Reading a nanobody interface with a Sel1 repeat protein

The target is a Sel1 repeat family protein from Enterobacteriaceae: MKKYLAYLQQAATLGSSNAQAEIGYLYLIGKELPQNLPDAGVWFKKAAAQGNFAAHFYLGRMYQNGDGVERNMEKARFHLSNAAEGGIEPALKALNELEHQTK

The starting binder is a nanobody: QVQLVESGGGSVQAGGSLRLSCAASGVTSRIYNMGWFRQAPGKQREFVAAINRRRGSTYYADSVKGRFTITRDNAKNTMYLQMDSLKPEDTAVYYCNASAAGSGGLQPDYWGQGTQVTVSS

Folding the sequences together gives this model.
Amino acid sequence: MKKYLAYLQQAATLGSSNAQAEIGYLYLIGKELPQNLPDAGVWFKKAAAQGNFAAHFYLGRMYQNGDGVERNMEKARFHLSNAAEGGIEPALKALNELEHQTK
Amino acid sequence: QVQLVESGGGSVQAGGSLRLSCAASGVTSRIYNMGWFRQAPGKQREFVAAINRRRGSTYYADSVKGRFTITRDNAKNTMYLQMDSLKPEDTAVYYCNASAAGSGGLQPDYWGQGTQVTVSS
């Protein structure tokens, strides 16, 4: 695990959006790293800015629920739509849920 | 399994233009995004632009928006970066990047060897 985390950090620093999203996921889940929802959001934002669709999906869910970011349905819809455009199938389901949560 | 070959780098005066190309070969079926990064001496590598292979959605760093345009030619497995209104701060080695999608853990990124872009005052 420590070698994997060092690899991820190095790859993320070199610009890998897949590595950035993976670090965000580790902070989101809180199993191999202590959970840190604000830091998960920071890493997902970096990856999403490069067009990483998994990062868009997780960030969209975080805005939908207010996890580590202020709850914001407009931003949730934006990120989930980007994820769905990129072929992330669970993002389509999440968008449908948002339609039922319109407020 | 994916090879990326950059071309089009060179020297130009400020205000000029350059067009970078990146040709992808090998097992490209899982590549979902291609893009450009740059690294100036003594600085960290930074994101420049990316394009989604299937839908063509584009992403740009704020520092290049309105000046750089990324496009793709899926028939040639090639992407292009048109760089207009170049500034001395755009001087860097530019790296082509391809991001793979898939299941089963961290998916790889692929990198080219880089092409030098030099913008003089």
């Amino acid at each position: 695990m420590k070698k994997y985390l060092a690899y991820l950090q190095q790859a993320a620093t070199l610009g890998s959006s897949n590595a950035q999203a993976e670090i965000g996921y580790l902070y989101l889940i809180g199993k191999e790293l202590p959970q840190n929802l604000p830091d998960a959001g920071v890493w997902f934002k970096k990856a999403a800015a490069q067009g990483n669709f998994a990062a868009h999906f997780y960030l969209g869910r975080m805005y939908q629920n207010g996890d580590g970011v202020e709850r914001n349905m407009e931003k949730a819809r934006f990120h989930l739509s980007n994820a769905a455009e990129g072929g992330i199938e669970p993002a389509l389901k999440a968008l449908n849920e948002l339609e039922h949560q319109t407020k | 399994q994916v090879q990326l070959v950059e071309s089009g780098g060179g020297s130009v005066q400020a205000g000029g233009s350059l067009r970078l190309s990146c040709a992808a070969s090998g097992v490209t079926s899982r590549i979902y995004n291609m893009g450009w990064f740059r690294q100036a001496p003594g600085k960290q590598r930074e994101f420049v632009a990316a394009i989604n292979r299937r839908r063509g959605s584009t992403y740009y760093a704020d520092s290049v928006k309105g000046r750089f345009t990324i496009t793709r030619d899926n028939a040639k497995n090639t992407m292009y970066l048109q760089m207009d209104s170049l500034k001395p701060e755009d001087t860097a080695v530019y790296y082509c990047n391809a991001s793979a999608a898939g299941s089963g853990g961290l998916q790889p990124d692929y990198w080219g060897q880089g092409t030098q872009v030099t913008v003089s005052s």

The site is mostly helical, and residues are numbered sequentially along each chain, not by an antibody scheme. The binder's CDR3 lies against target Leu8, Ser16 and Asn18, while CDR2 spans target Gln50, Phe53, Asn82 and Glu85. CDR1 reaches target Asn18 and Phe53, and framework aromatics cover target Gly15 and Gln50.

Every structure and binding change here is computed, not measured in a laboratory. Each step mutates the incumbent, the best binder so far.

What would you anticipate from Ala50→Gln in CDR2 with Ala100→His and Gln107→Ser in CDR3? A large predicted decline. Binder Ala50 only grazes target Gln50, while both CDR3 residues make backbone hydrogen bonds to target Asn18. The variant cannot be placed reliably, perhaps because larger side chains crowd the alanine sites.

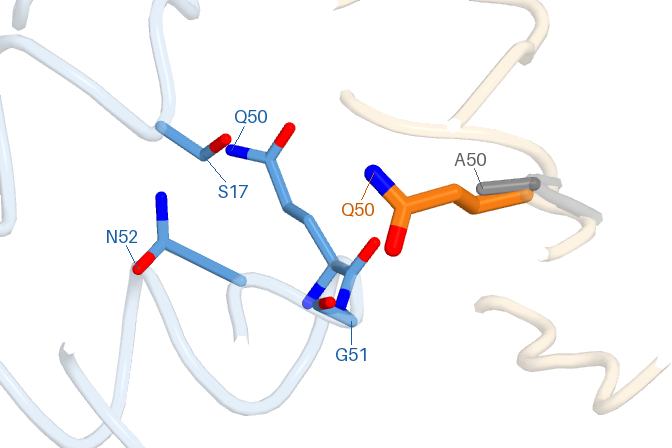
Ala50→Gln is overlaid on the incumbent's pose near target Gln50 and Gly51, with the old side chain gray, the new orange and target residues blue. The close-ups each come from a single predicted structure, whose polar contacts are dashed; the text counts only contacts that most of the models share.

Does Tyr32→Phe in CDR1, with Asn52→Asp, Arg55→Leu and Tyr59→Leu in CDR2, favour or disfavour binding? It strongly disfavours predicted binding, leaving no dependable pose. The mutations remove groups that hydrogen-bond to target Asn18, Asn52, Asn82 and Glu85, a plausible collective cost.

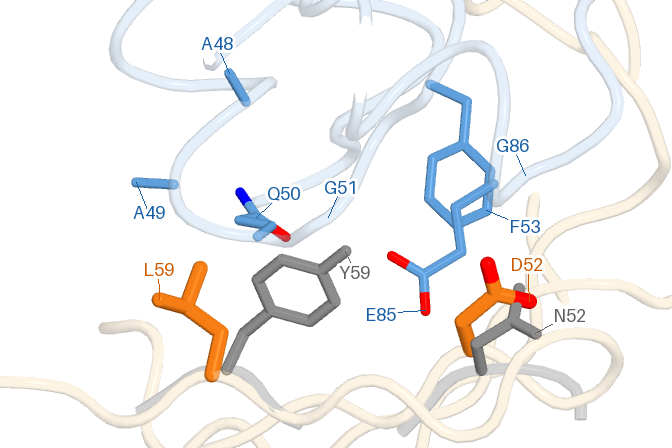
Tyr59→Leu and Asn52→Asp are overlaid near target Gln50 and Phe53.

In the model, does Ser57→Arg in CDR2 tighten or loosen the complex? It tightens it, and this variant becomes the incumbent. Serine hydrogen-bonds to target Glu85. Arginine forms a salt bridge with that glutamate, hydrogen-bonds to target Asn82 and rests against both. Its reach and positive charge probably suit this acidic spot.

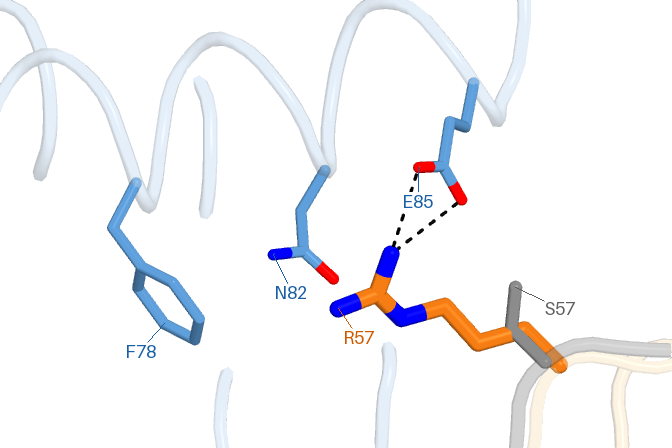
Ser57→Arg appears beside target Asn82 and Glu85.

Would a variant with Tyr32→Glu, Arg55→Leu, Tyr59→Asn and, in CDR3, Leu106→Phe lose its grip? No, its predicted grip tightens, and all four mutations carry forward. Binder Arg55, by now only brushing target Glu85, gives way to a leucine against target Phe53. Binder Phe106 keeps leucine's contacts with target Tyr7, Leu8, Asn18 and Ala19 and adds Tyr4.

There are costs. Binder Glu32 loses tyrosine's hydrogen bonds, and Asn59 retains only the contact with target Gln50. The pose shifts, binder Asn33 and Gln107 lose their hydrogen bonds, and binder Asn52 draws back from target Phe53. Better hydrophobic packing may outweigh these losses, though no single mutation can be credited.

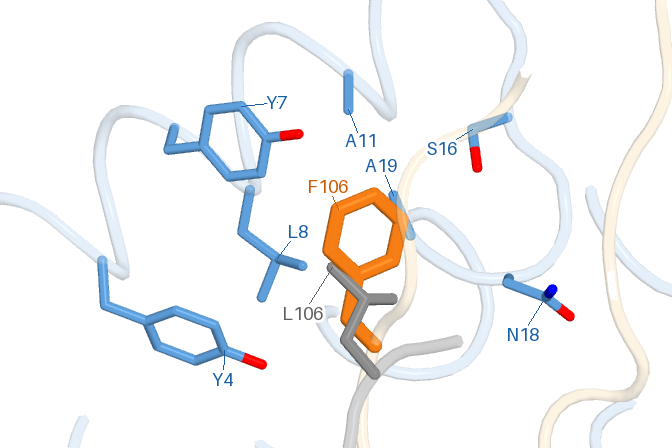
Leu106→Phe appears among target Tyr4, Tyr7 and Leu8.

Is complex formation favoured or disfavoured by Asn59→Thr? Disfavoured, the model predicts. Either side chain lies against target Gln50. Elsewhere, binder Pro108 gains contact with target Tyr7, while binder Arg57 loses its packing against target Glu85. The branched threonine may unsettle its CDR2 neighbour, and Asn59 stays.

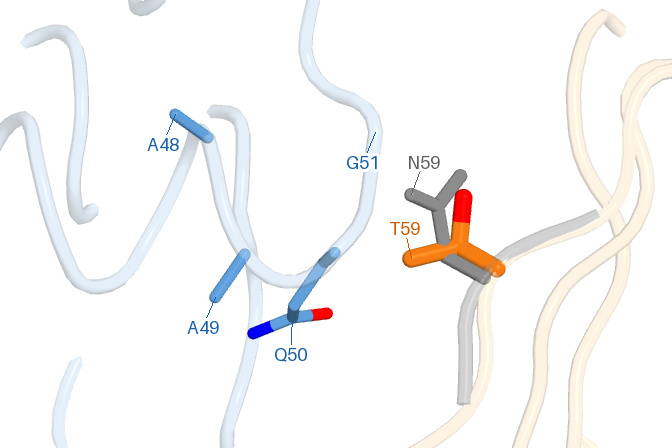
Asn59→Thr appears beside target Ala49 and Gln50.

What would you expect from Glu32→Val, Arg54→Leu and Asn59→His? A steep fall in predicted binding. In the incumbent, Glu32 skims target Phe53, Arg54 skims target Gly86, and Asn59 meets target Gln50. The variant has no trustworthy placement, and these modest contacts do not explain so large a loss.

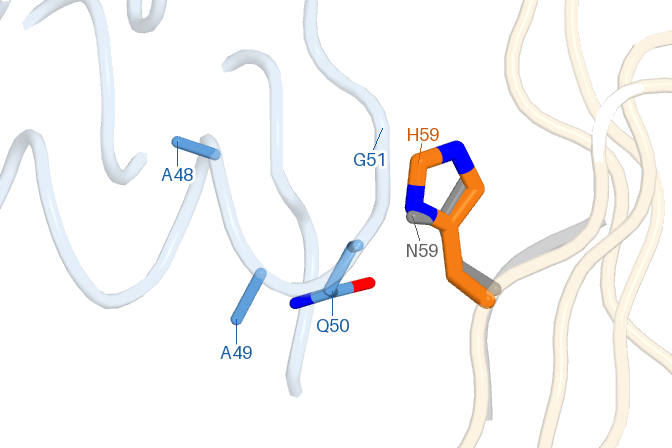
Asn59→His appears beside target Gln50 and Gly51.

Do Arg57→Met, Asn59→Arg and Phe106→Tyr work for or against binding? Heavily against, in the prediction, with no settled pose. The mutations touch both the CDR2 contacts and the patch around target Leu8. Methionine cannot keep the salt bridge to target Glu85, a likely contributor, but the three effects are inseparable here.

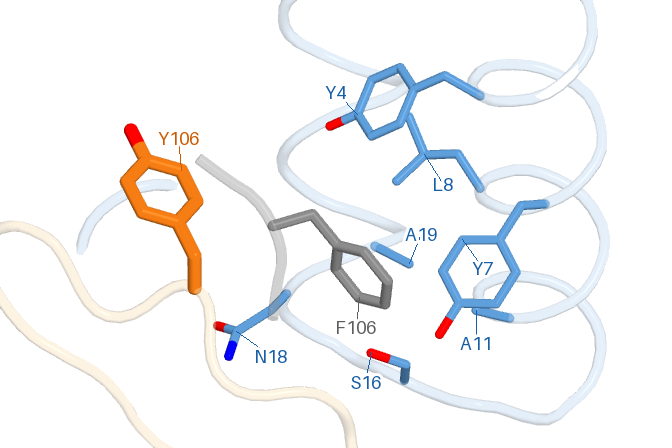
Phe106→Tyr is overlaid near target Tyr7, Leu8 and Ala11.

Do Arg54→Lys, Asn59→Thr and Asp109→Leu tighten or loosen the modelled complex? They loosen it greatly, leaving its geometry uncertain. Binder Asp109 in CDR3 hydrogen-bonds to target Ser16, which a leucine side chain cannot do. That loss may compound the cost already seen for Thr59.

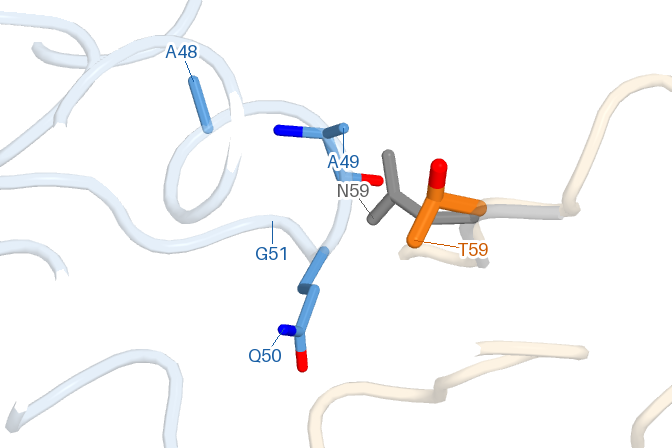
Asn59→Thr is overlaid near target Ala49 and Gln50.

Would the binder lose grip with Arg54→His, Arg57→Lys and Pro108→Val? Yes, its predicted grip loosens sharply, and no clear arrangement emerges. Lysine keeps the charge but may not span target Asn82 and Glu85 as arginine does. Binder Pro108 hardly meets target Tyr7, though its ring could help shape CDR3.

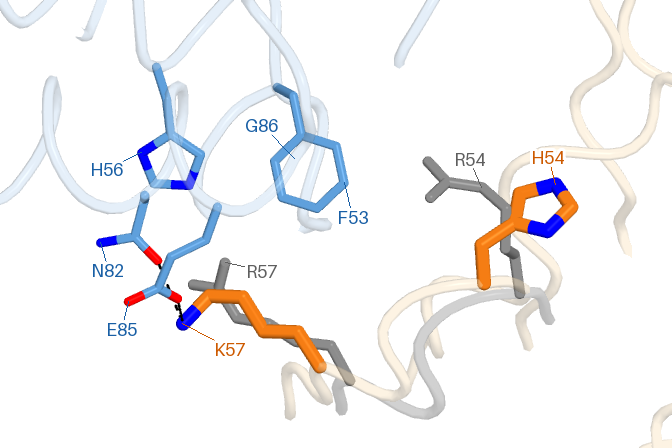
Arg57→Lys and Arg54→His appear near target Asn82, Glu85 and Gly86.

Is association favoured or disfavoured by Arg57→Ser, Asn59→Tyr, Pro108→Glu and Asp109→Thr? Strongly disfavoured in the model, which cannot position the variant convincingly. Although positions 57 and 59 regain their starting residues, the binder gives up both its salt bridge to target Glu85 and its carboxylate at target Ser16. Either loss could matter.

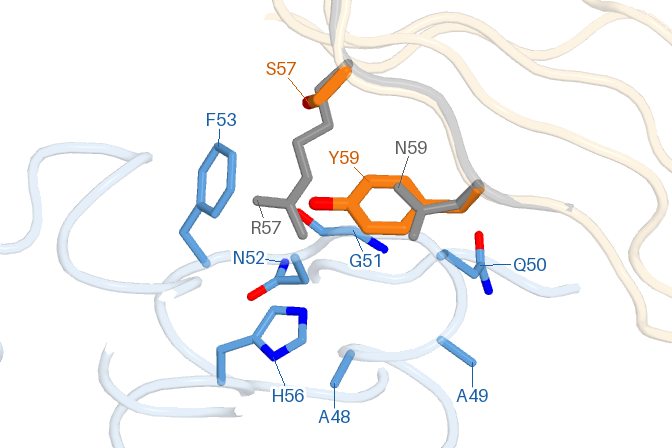
Asn59→Tyr and Arg57→Ser are overlaid near target Gln50 and Phe53.

What outcome would you anticipate from Arg57→Asn, Gly102→Thr and Phe106→Gln? A large decline in computed binding, without a reliable pose. Asparagine offers no charge to target Glu85, and glutamine puts a polar group where a ring covers target Leu8. Binder Gly102, just touching target Asn18, may also lack room for threonine.

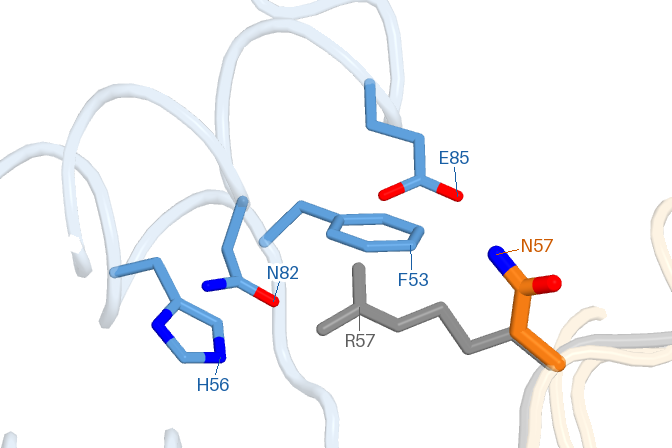
Arg57→Asn is overlaid near target Asn82 and Glu85.

Would you say Asn52→Asp, Arg57→Glu, Asn59→Ser and Ala101→Gly favour or disfavour binding? They are predicted to disfavour it severely. Binder Asn52 and Ala101 make little contact, whereas Arg57 pairs with target Glu85. The new contacts are unresolved, but repulsion between the two glutamates is a reasonable suspect.

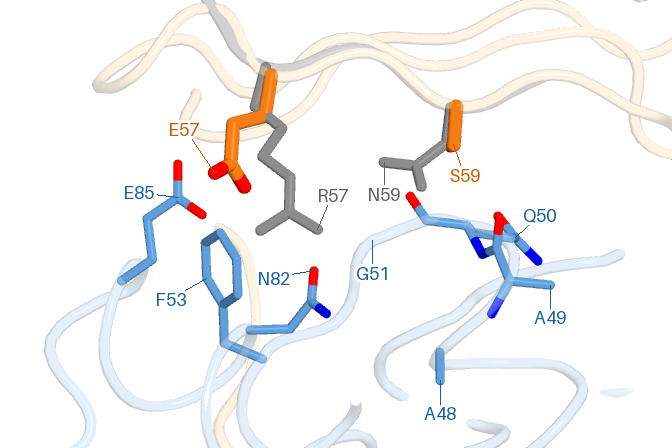
Arg57→Glu and Asn59→Ser are overlaid near target Gln50 and Glu85.

In the model, do Ala100→Glu, Ala101→Asp and Phe106→Tyr tighten or loosen the complex? They tighten it, and all three join the incumbent. Binder Glu100 preserves the backbone hydrogen bond to target Asn18, and binder Asp101 brushes that residue where alanine has no steady contact. Binder Tyr106 keeps target Leu8, Asn18 and Ala19, trading Tyr4 and Tyr7 for Ala11.

A ring with a hydroxyl may suit this partly polar patch, though the contacts do not settle the source of the gain. Tyr106 also occurs in an earlier losing combination, so a mutation's company matters.

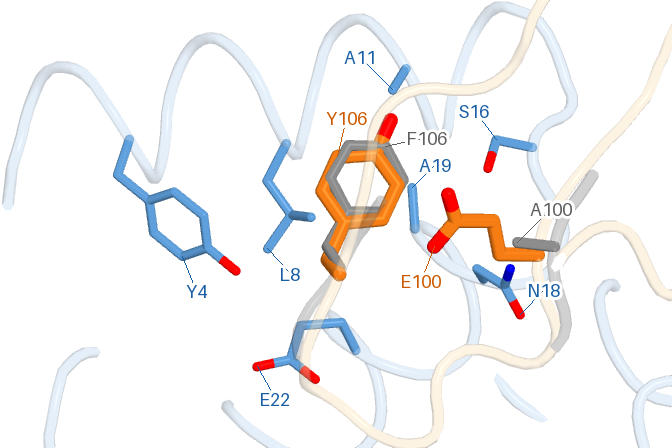
Phe106→Tyr and Ala100→Glu appear near target Leu8, Ala11 and Asn18.

Would Asp109→Leu on its own cost the binder its grip? Yes, the predicted grip loosens drastically, and no credible pose remains. Aspartate both nestles against and hydrogen-bonds to target Ser16. With the mutation now isolated, the likely reading is that this target loop needs a polar partner.

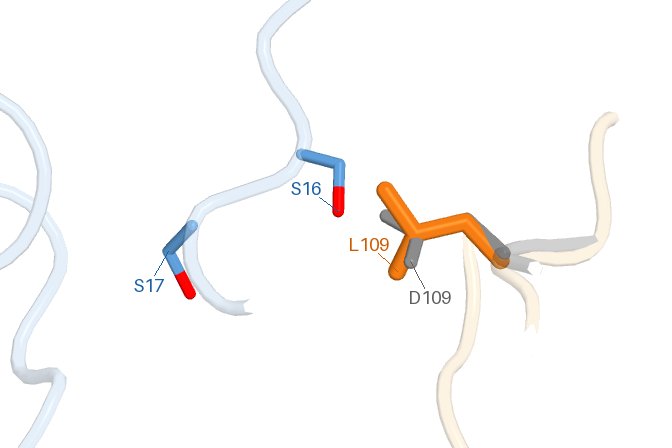
Asp109→Leu is overlaid near target Ser16 and Ser17.

Is complex formation favoured or disfavoured by Arg54→Glu, Leu55→Tyr and Ser99→Arg? Greatly disfavoured in the prediction, with the placement left in doubt. Binder Arg54 now hydrogen-bonds to the backbone of target Gly86, a donor role glutamate cannot fill. The bulkier tyrosine and arginine might also crowd target Phe53 and Asn18, respectively.

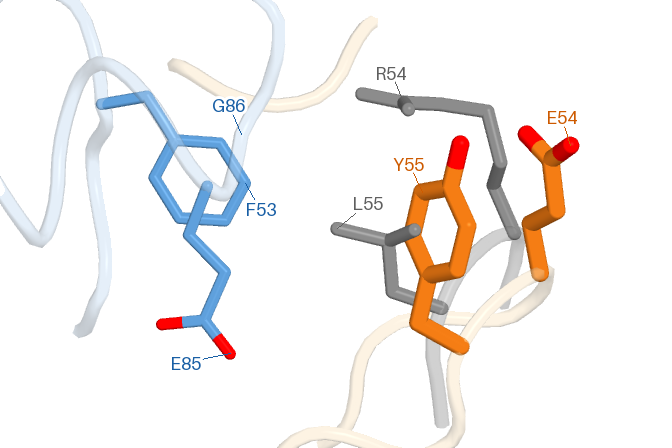
Leu55→Tyr and Arg54→Glu are overlaid near target Phe53 and Gly86.

If you tried Leu55→Lys, what would you expect? A decline in predicted binding. Leucine sits against target Phe53, whereas lysine merely grazes target Glu85 and forms no salt bridge. Binder Asn52 gains contact with that phenylalanine, but apparently cannot replace leucine's hydrophobic cover.

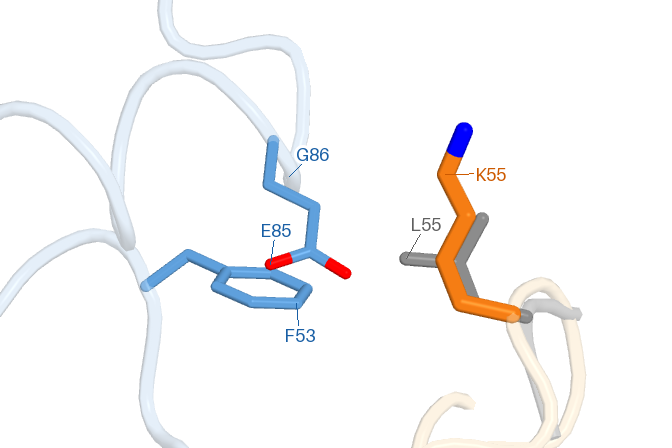
Leu55→Lys appears near target Phe53 and Glu85.

The best design overall carries Tyr32→Glu, Arg55→Leu, Ser57→Arg, Tyr59→Asn, Ala100→Glu, Ala101→Asp and Leu106→Tyr. It has a confidently modelled interface and is predicted to bind far better than the start.

Its sequence is: QVQLVESGGGSVQAGGSLRLSCAASGVTSRIENMGWFRQAPGKQREFVAAINRRLGRTNYADSVKGRFTITRDNAKNTMYLQMDSLKPEDTAVYYCNASEDGSGGYQPDYWGQGTQVTVSS

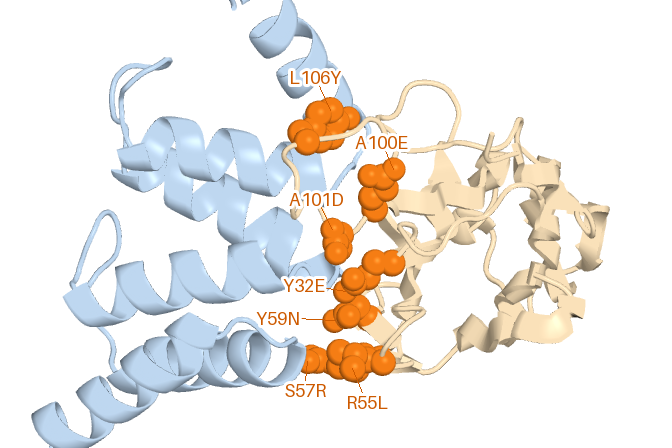
The final complex shows the target in pale blue and the binder in pale orange, with side chains that differ from the start as orange spheres.

What, then, does this target want? In CDR2, the predictions favour arginine at 57 to engage target Asn82 and Glu85, hydrophobic leucine at 55 against target Phe53, and asparagine over threonine at 59 beside target Gln50. In CDR3, they favour aspartate at 109 for target Ser16. Single mutations support each of these preferences.

Less directly, they favour an aromatic ring at binder position 106 over target Leu8 and Ala19, a backbone hydrogen bond from position 100 to target Asn18, and a donor at 54 for target Gly86. Framework Phe37 and Phe47 remain against target Gln50, though neither is varied. The predictions argue against lysine at 55, leucine at 109 and combinations that surrender the binder's Arg57.